# A nanobody against an ABM domain-containing protein

The binder covers a mixed surface on an ABM domain-containing protein from Rhodobacterales: a helix rich in charged residues, a hydrophobic patch beside it, and a loop leading into a strand. Every structure and binding effect described here is computed, not measured.

Target sequence: MKEAAIAVVYPDEDTFEDHVQAVLAMLPGTRRFPGCLEAHAGINRDRFEIAIFHLWESLDHLDRYLTWRAERGDFDARSATMRREQEFRTFSVP

Starting nanobody: DVQLVESGGGLVQPGGSLRLSCAASGFGDDLIFLGWFRQAPGKEREFIGSILAKSGDTFYAVSEKGRFTISRDNSKNTLYLQMNSLRPEDTAVYYCAALIHRGNPLRLYWGQGTLVTVSS

Folding the sequences together gives this model.
């Protein structure tokens, strides 16, 4: 069963465009990761929010991707450039 | 609440072995992975190896392949790192880490670390 992941991040206003560029630079790598079916970013400049959506062949593929991200040092809780903690949700896709 | 407590660090001679333990709790069904990292003085923290929570599959940094083995006692939520053929360059603080998120903010949790010193 496919698995969807949705994240919303809340960068500080003064670094927002840097975060936009970082997300856009990361997407091609996500799309190439084994089992990734789709990966997209939505940018809301009025609210300073970035939404990231990706679709995976299975929950296992998503978990392997997230593990790979963590191994590279991603998800360190030391980010001082976010105005609040990210939201992250996963959904089974019938 | 999430707790990660490393133990087993200490002084060991070159060529020796050491087994580190990480008691990990407080995450229920939200655990994605457990892993080991290390940080030598003046260097960035580096990945050693990890276990996926659901499948039990293990992954290792290329540089540590063959000398280090990661395992998990599923019944006790304890992660282990067996280190063999230790060298002075393995001297570092070793950290247990957990990636936790299914219905929570995606977050990497860190233990306090255990010091391993490889020296004569």
């Amino acid at each position: 069963m496919k698995e969807a992941a949705i994240a919303v991040v809340y960068p500080d206003e003064d670094t927002f465009e840097d975060h936009v560029q970082a997300v856009l630079a990361m997407l091609p790598g996500t799309r190439r990761f084994p089992g990734c079916l789709e990966a997209h970013a939505g940018i809301n400049r009025d609210r300073f929010e970035i939404a990231i959506f990706h679709l995976w062949e299975s929950l296992d593929h998503l978990d392997r991707y997230l593990t790979w991200r963590a191994e590279r040092g991603d998800f360190d809780a030391r980010s001082a450039t976010m105005r609040r903690e990210q939201e992250f949700r996963t959904f089974s896709v019938p | 609440d999430v707790q990660l407590v490393e133990s087993g660090g200490g002084l060991v001679q070159p060529g020796g072995s050491l087994r580190l333990s990480c008691a990990a709790s407080g995450f229920g069904d939200d655990l994605i992975f457990l892993g080991w990292f290390r940080q030598a003085p003046g260097k960035e923290r580096e990945f050693i190896g990890s276990i996926l929570a659901k499948s039990g599959d293990t992954f290792y940094a290329v540089s540590e392949k063959g000398r280090f083995t990661i395992s998990r006692d599923n019944s006790k939520n304890t992660l282990y790192l067996q280190m063999n053929s230790l060298r002075p360059e393995d001297t570092a603080v070793y950290y247990c880490a957990a990636l936790i998120h299914r219905g929570n903010p995606l977050r990497l949790y860190w233990g306090q670390g255990t010091l391993v010193t490889v020296s004569s």

Numbering runs sequentially along each chain and follows no antibody scheme. At the start, the binder's CDR1, CDR2 and framework residue F47 meet the target helix from D63 to E71. CDR3 covers the target's hydrophobic L66, F75 and F88 and reaches its acidic E85. Each trial makes swaps in the parent, the best design so far, which changes only when a variant outranks it.

## The helix face and the neighboring loops

Trial 1 makes the swaps F33->L and L108->I, and predicted affinity is far lower. In the parent, F33 rests on target T67 and A70, while L108 touches target F75 and shares a backbone hydrogen bond with it. The variant has no reliable placement, so contacts cannot explain why such mild swaps cost so much.

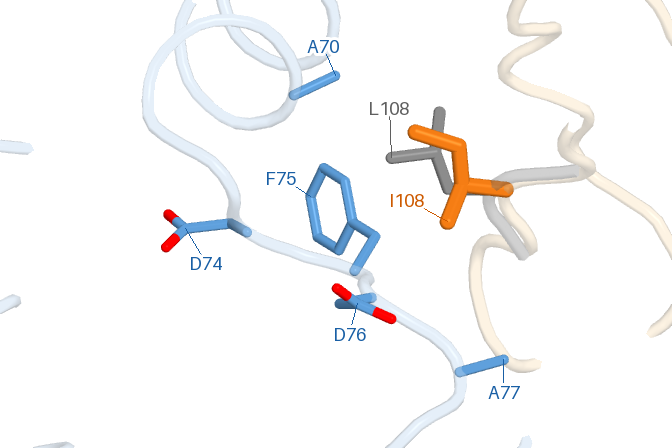
L108->I overlaid on the parent's pose near target A70, F75 and D76, with the old side chain gray, the new one orange and target residues blue. Here and below, any dashes link polar atoms that lie close in one sampled model; only those that persist from model to model count as bonds in the text.

Trial 2, with L52->I and P105->R, is predicted to boost binding greatly. I52 keeps leucine's contacts with target R64 and T67. Where proline only touches target E85, arginine adds a salt bridge to it and a hydrogen bond to the target's Q86 backbone. Binder L106 loses its own bond to Q86, but H101 and N104 now reach target R89, and N104 pairs backbones with target F88. The new contacts suggest that arginine drives the gain, though it is not tested alone. Both swaps carry forward.

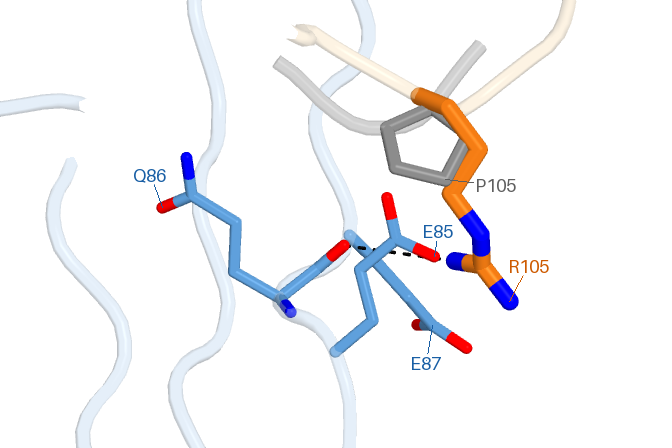
P105->R beside target E85, Q86 and E87.

## The strand and the hydrophobic patch

Trial 3 combines D57->S with H101->I and is expected to give a much weaker binder. The parent's D57 forms a salt bridge with target R64, and H101 lies along target F88, R89 and T90, hydrogen bonding to the F88 backbone. No dependable pose emerges, but serine lacks the charge and isoleucine the polar ring that those bonds use.

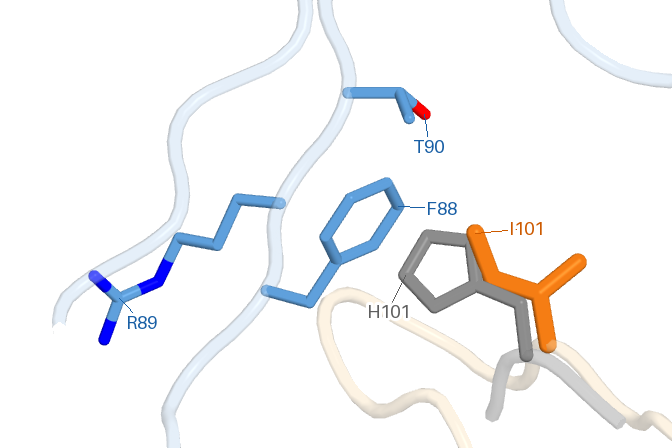
H101->I overlaid on the parent's pose at target F88, R89 and T90.

In trial 4, F33->Q and L106->Y are predicted to destabilize the complex severely. The parent's F33 covers target T67 and A70, and L106 sits against target F75 and F88. Tyrosine may be too large or polar for that patch, although the variant's position is uncertain and glutamine could also contribute.

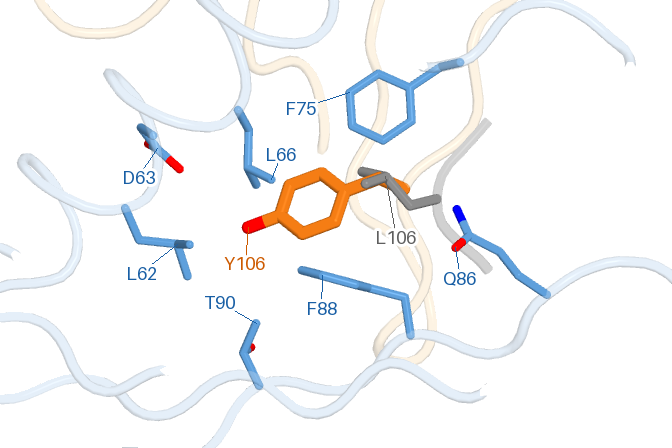
L106->Y overlaid on the parent's pose among target L66, F75 and F88.

Trial 5 brings L99->M and R105->K, and predicted affinity is much lower. Methionine keeps target F75 but loses L66. Lysine retains the salt bridge to target E85 without the bond to the Q86 backbone, suggesting that charge alone does not replace arginine. Elsewhere, binder I32 and I52 lose helix contacts, and binder D57 comes near the like-charged target D60.

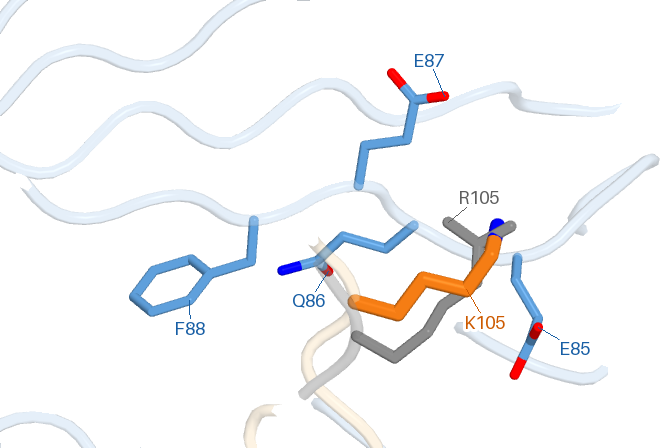
R105->K beside target E85 through F88.

With N104->D and L106->R, trial 6 is predicted to diminish binding sharply. The parent's N104 pairs with the backbone of target F88 and touches R89, while L106 meets the target's aromatic rings. The variant cannot be placed with confidence, but burying a charge against those rings is a plausible cost.

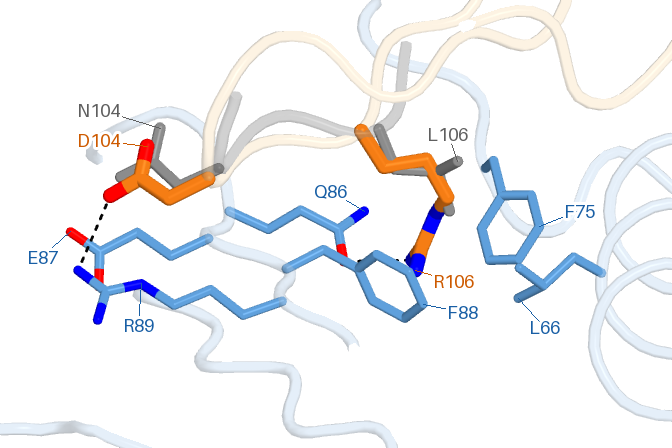
L106->R and N104->D near target F75, F88 and R89.

## Along the helix and across to the strand

Trial 7 makes F33->A, I52->L, K54->R and H101->F, and the result is expected to be a far weaker binder. In the parent, F33 and I52 lie on the helix, K54 forms a salt bridge with target D63, and H101 bonds to the strand. Phenylalanine cannot make histidine's hydrogen bond, but without a trustworthy pose this trial alone cannot assign blame.

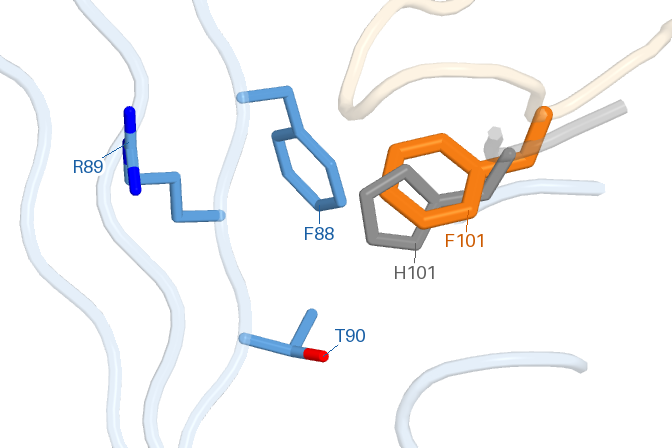
H101->F beside target F88, R89 and T90.

Trial 8 pairs K54->R with L108->V, leaving predicted affinity about the same. Arginine preserves the salt bridge to target D63 and adds contact with target L59, while valine touches target F75 as leucine does. Both appear to do the old residues' jobs, and the parent stays.

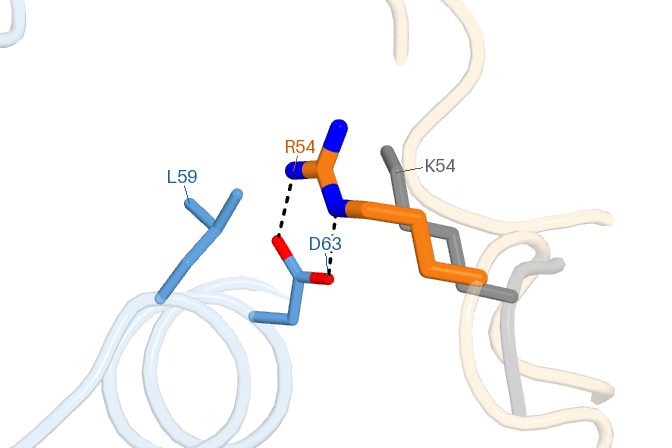
K54->R near target L59 and D63.

In trial 9, F33->A, I52->L, K54->R and L108->V are predicted to stabilize the complex greatly, and all carry forward. Alanine keeps target T67 but gives up A70, L52 still meets target R64 and T67, and R54 and V108 behave as in trial 8. Comparison with that trial points to the swaps at 33 and 52. A smaller residue may let the binder settle better on the helix, though the contacts show no clear reason. Since trial 7 shares every swap here but L108->V, its H101->F becomes the likely cause of that earlier loss.

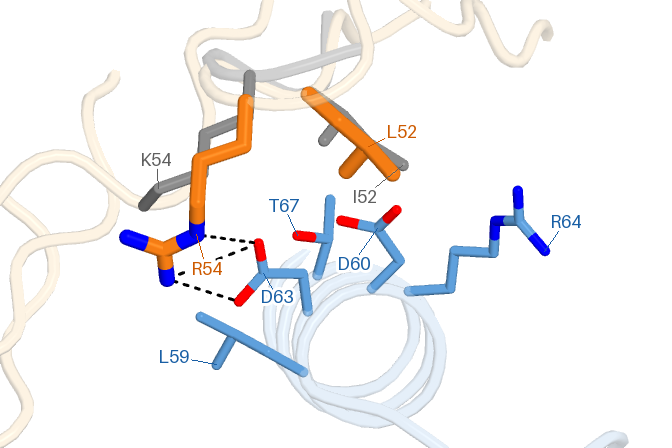
I52->L and K54->R against target L59, D63, R64 and T67.

Trial 10 tries L52->Q and R105->Y, and predicted binding is essentially unchanged. Glutamine keeps leucine's contacts and adds hydrogen bonds to target T67 and the D63 backbone. Tyrosine trades arginine's salt bridge and hydrogen bond for contact along target E85, Q86 and E87, while binder R54 gains a salt bridge to target D60. Gains and losses may cancel, and neither swap is kept.

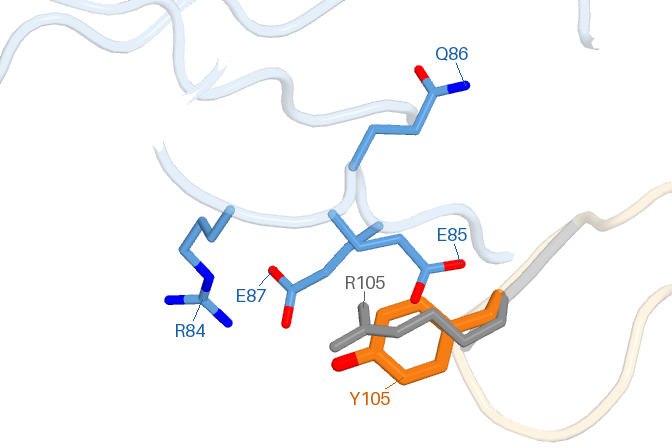
R105->Y alongside target R84 through E87.

Predicted affinity for trial 11, with R54->L and L106->K, is far lower. Leucine cannot reproduce R54's salt bridge with target D63, and lysine brings a charge to where L106 meets target F75 and F88. Either mismatch could matter, and there is no reliable structure to distinguish them.

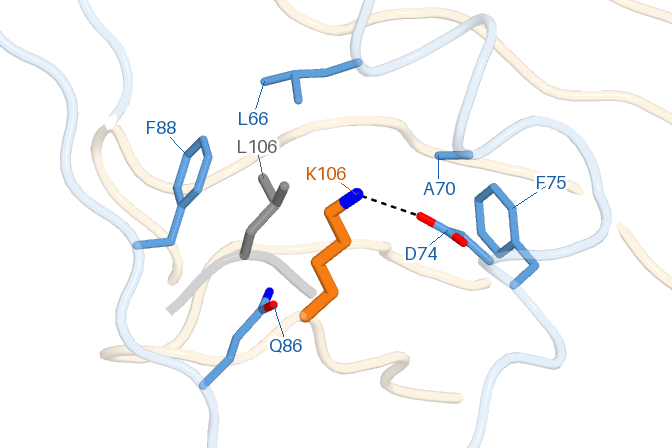
L106->K among target L66, F75 and F88.

Trial 12 introduces I32->Y and N104->I, which are predicted to diminish binding greatly. Position 32 shifts its contact from target D63 to L66. I104 keeps the backbone bond to target F88 and the contact with R89, and also touches E87. These modest changes do not explain so large a loss.

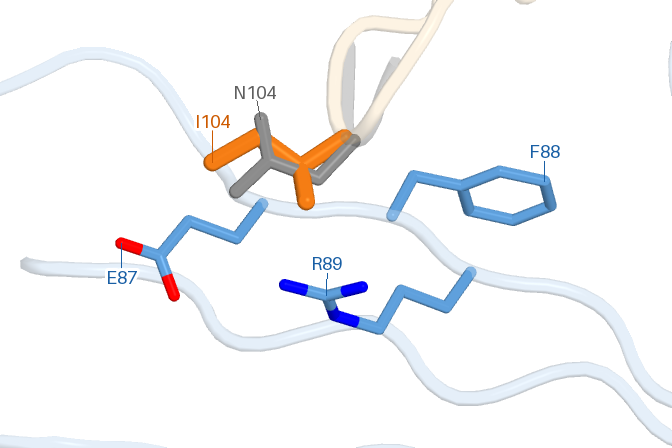
N104->I beside target E87, F88 and R89.

## The helix end and the adjoining patch

Trial 13, with S50->I and L52->F, is predicted to destabilize the complex severely. The parent's S50 hydrogen bonds to target E71, and L52 lies against target R64 and T67. The swaps remove a hydroxyl and add bulk, which may crowd the helix, although the variant's pose is unresolved.

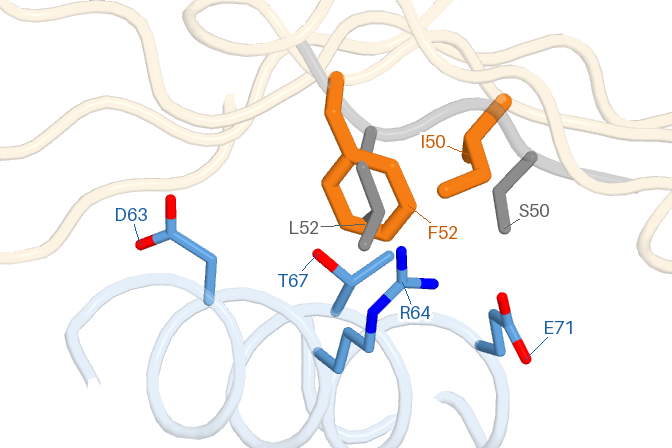
L52->F and S50->I facing target D63, R64, T67 and E71.

In trial 14, L99->M and V108->T give what is expected to be a weaker binder. Methionine keeps leucine's contacts with target L66, A70 and F75 and adds T67. Threonine loses valine's contact with target F75 and only grazes A70. Its hydroxyl may suit this patch poorly, but methionine also features in trial 5's loss and cannot be cleared.

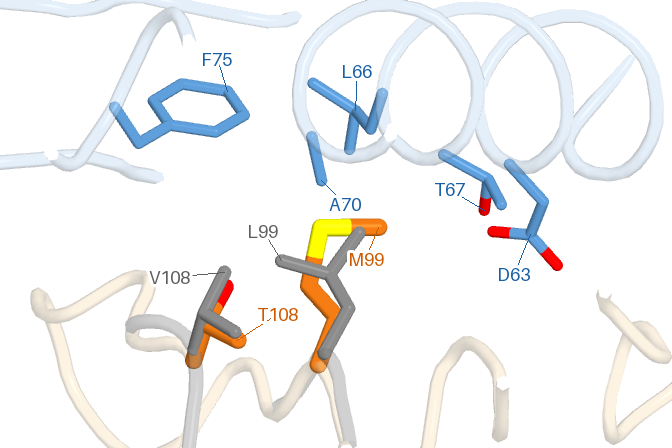
L99->M and V108->T around target L66, A70 and F75.

## Both sides of the site

Trial 15 makes L52->E and N104->K, and predicted affinity is much lower. Both add charge, one where L52 meets target R64 and T67, the other where N104 lies against target F88 and R89. Lysine could be repelled by target R89, and glutamate by target D63, but no dependable pose supports either idea.

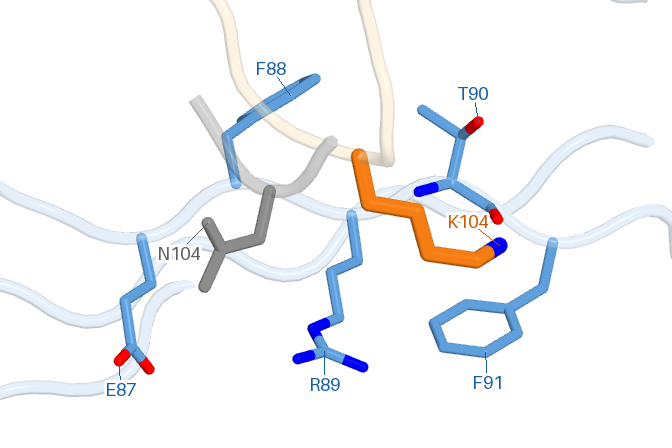
N104->K overlaid on the parent's pose along target E87 through F91.

Trial 16 joins R54->Y to L106->P and is predicted to diminish binding sharply. Tyrosine lacks the charge that pairs R54 with target D63. Proline probably cannot reach target F75 and F88 as leucine does, and may distort CDR3, though the variant's placement is again uncertain.

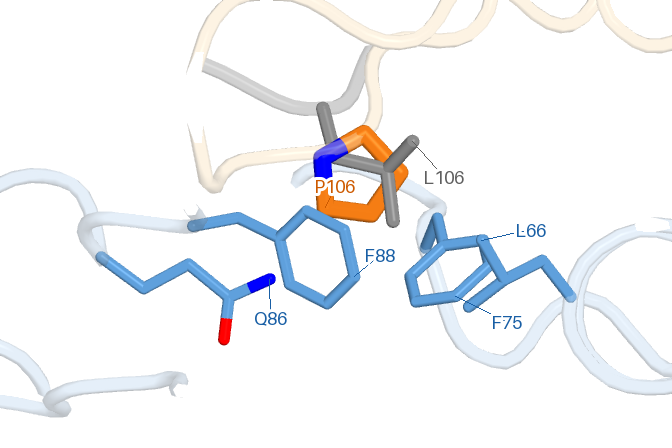
L106->P overlaid on the parent's pose near target L66, F75 and F88.

## The whole interface

The best design is the trial 9 variant, whose predicted affinity is far higher than the start's and whose interface is modelled with confidence. It differs from the start by F33->A, K54->R, P105->R and L108->V, with position 52 back at leucine.

Final nanobody: DVQLVESGGGLVQPGGSLRLSCAASGFGDDLIALGWFRQAPGKEREFIGSILARSGDTFYAVSEKGRFTISRDNSKNTLYLQMNSLRPEDTAVYYCAALIHRGNRLRVYWGQGTLVTVSS

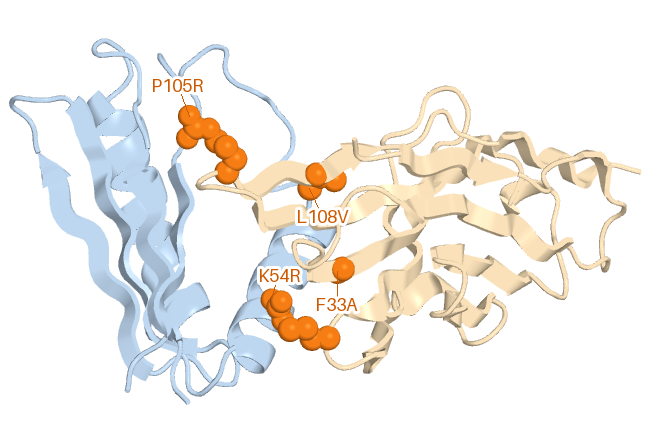
The final complex, with the target pale blue, the binder pale orange and side chains that differ from the start as orange spheres.

Along the helix, the predictions favor a small A33 together with L52, a hydroxyl at binder position 50 for target E71, and a positive charge at 54 for target D63. Over the target's L66, F75 and F88, they favor aliphatic side chains: the binder's L99, L106 and V108. At the loop and strand, they favor H101 and N104 bonding to the target's F88 backbone, with R105 and R107 pairing with target E85. Tyrosine at 105 is tolerated in the company of Q52.

Because the swaps come in groups, the cautions are inferences. The predictions argue against charge, aromatic bulk or proline at binder position 106, hydrophobic replacements for H101, removing the charge at 54, and enlarging 50 and 52 together.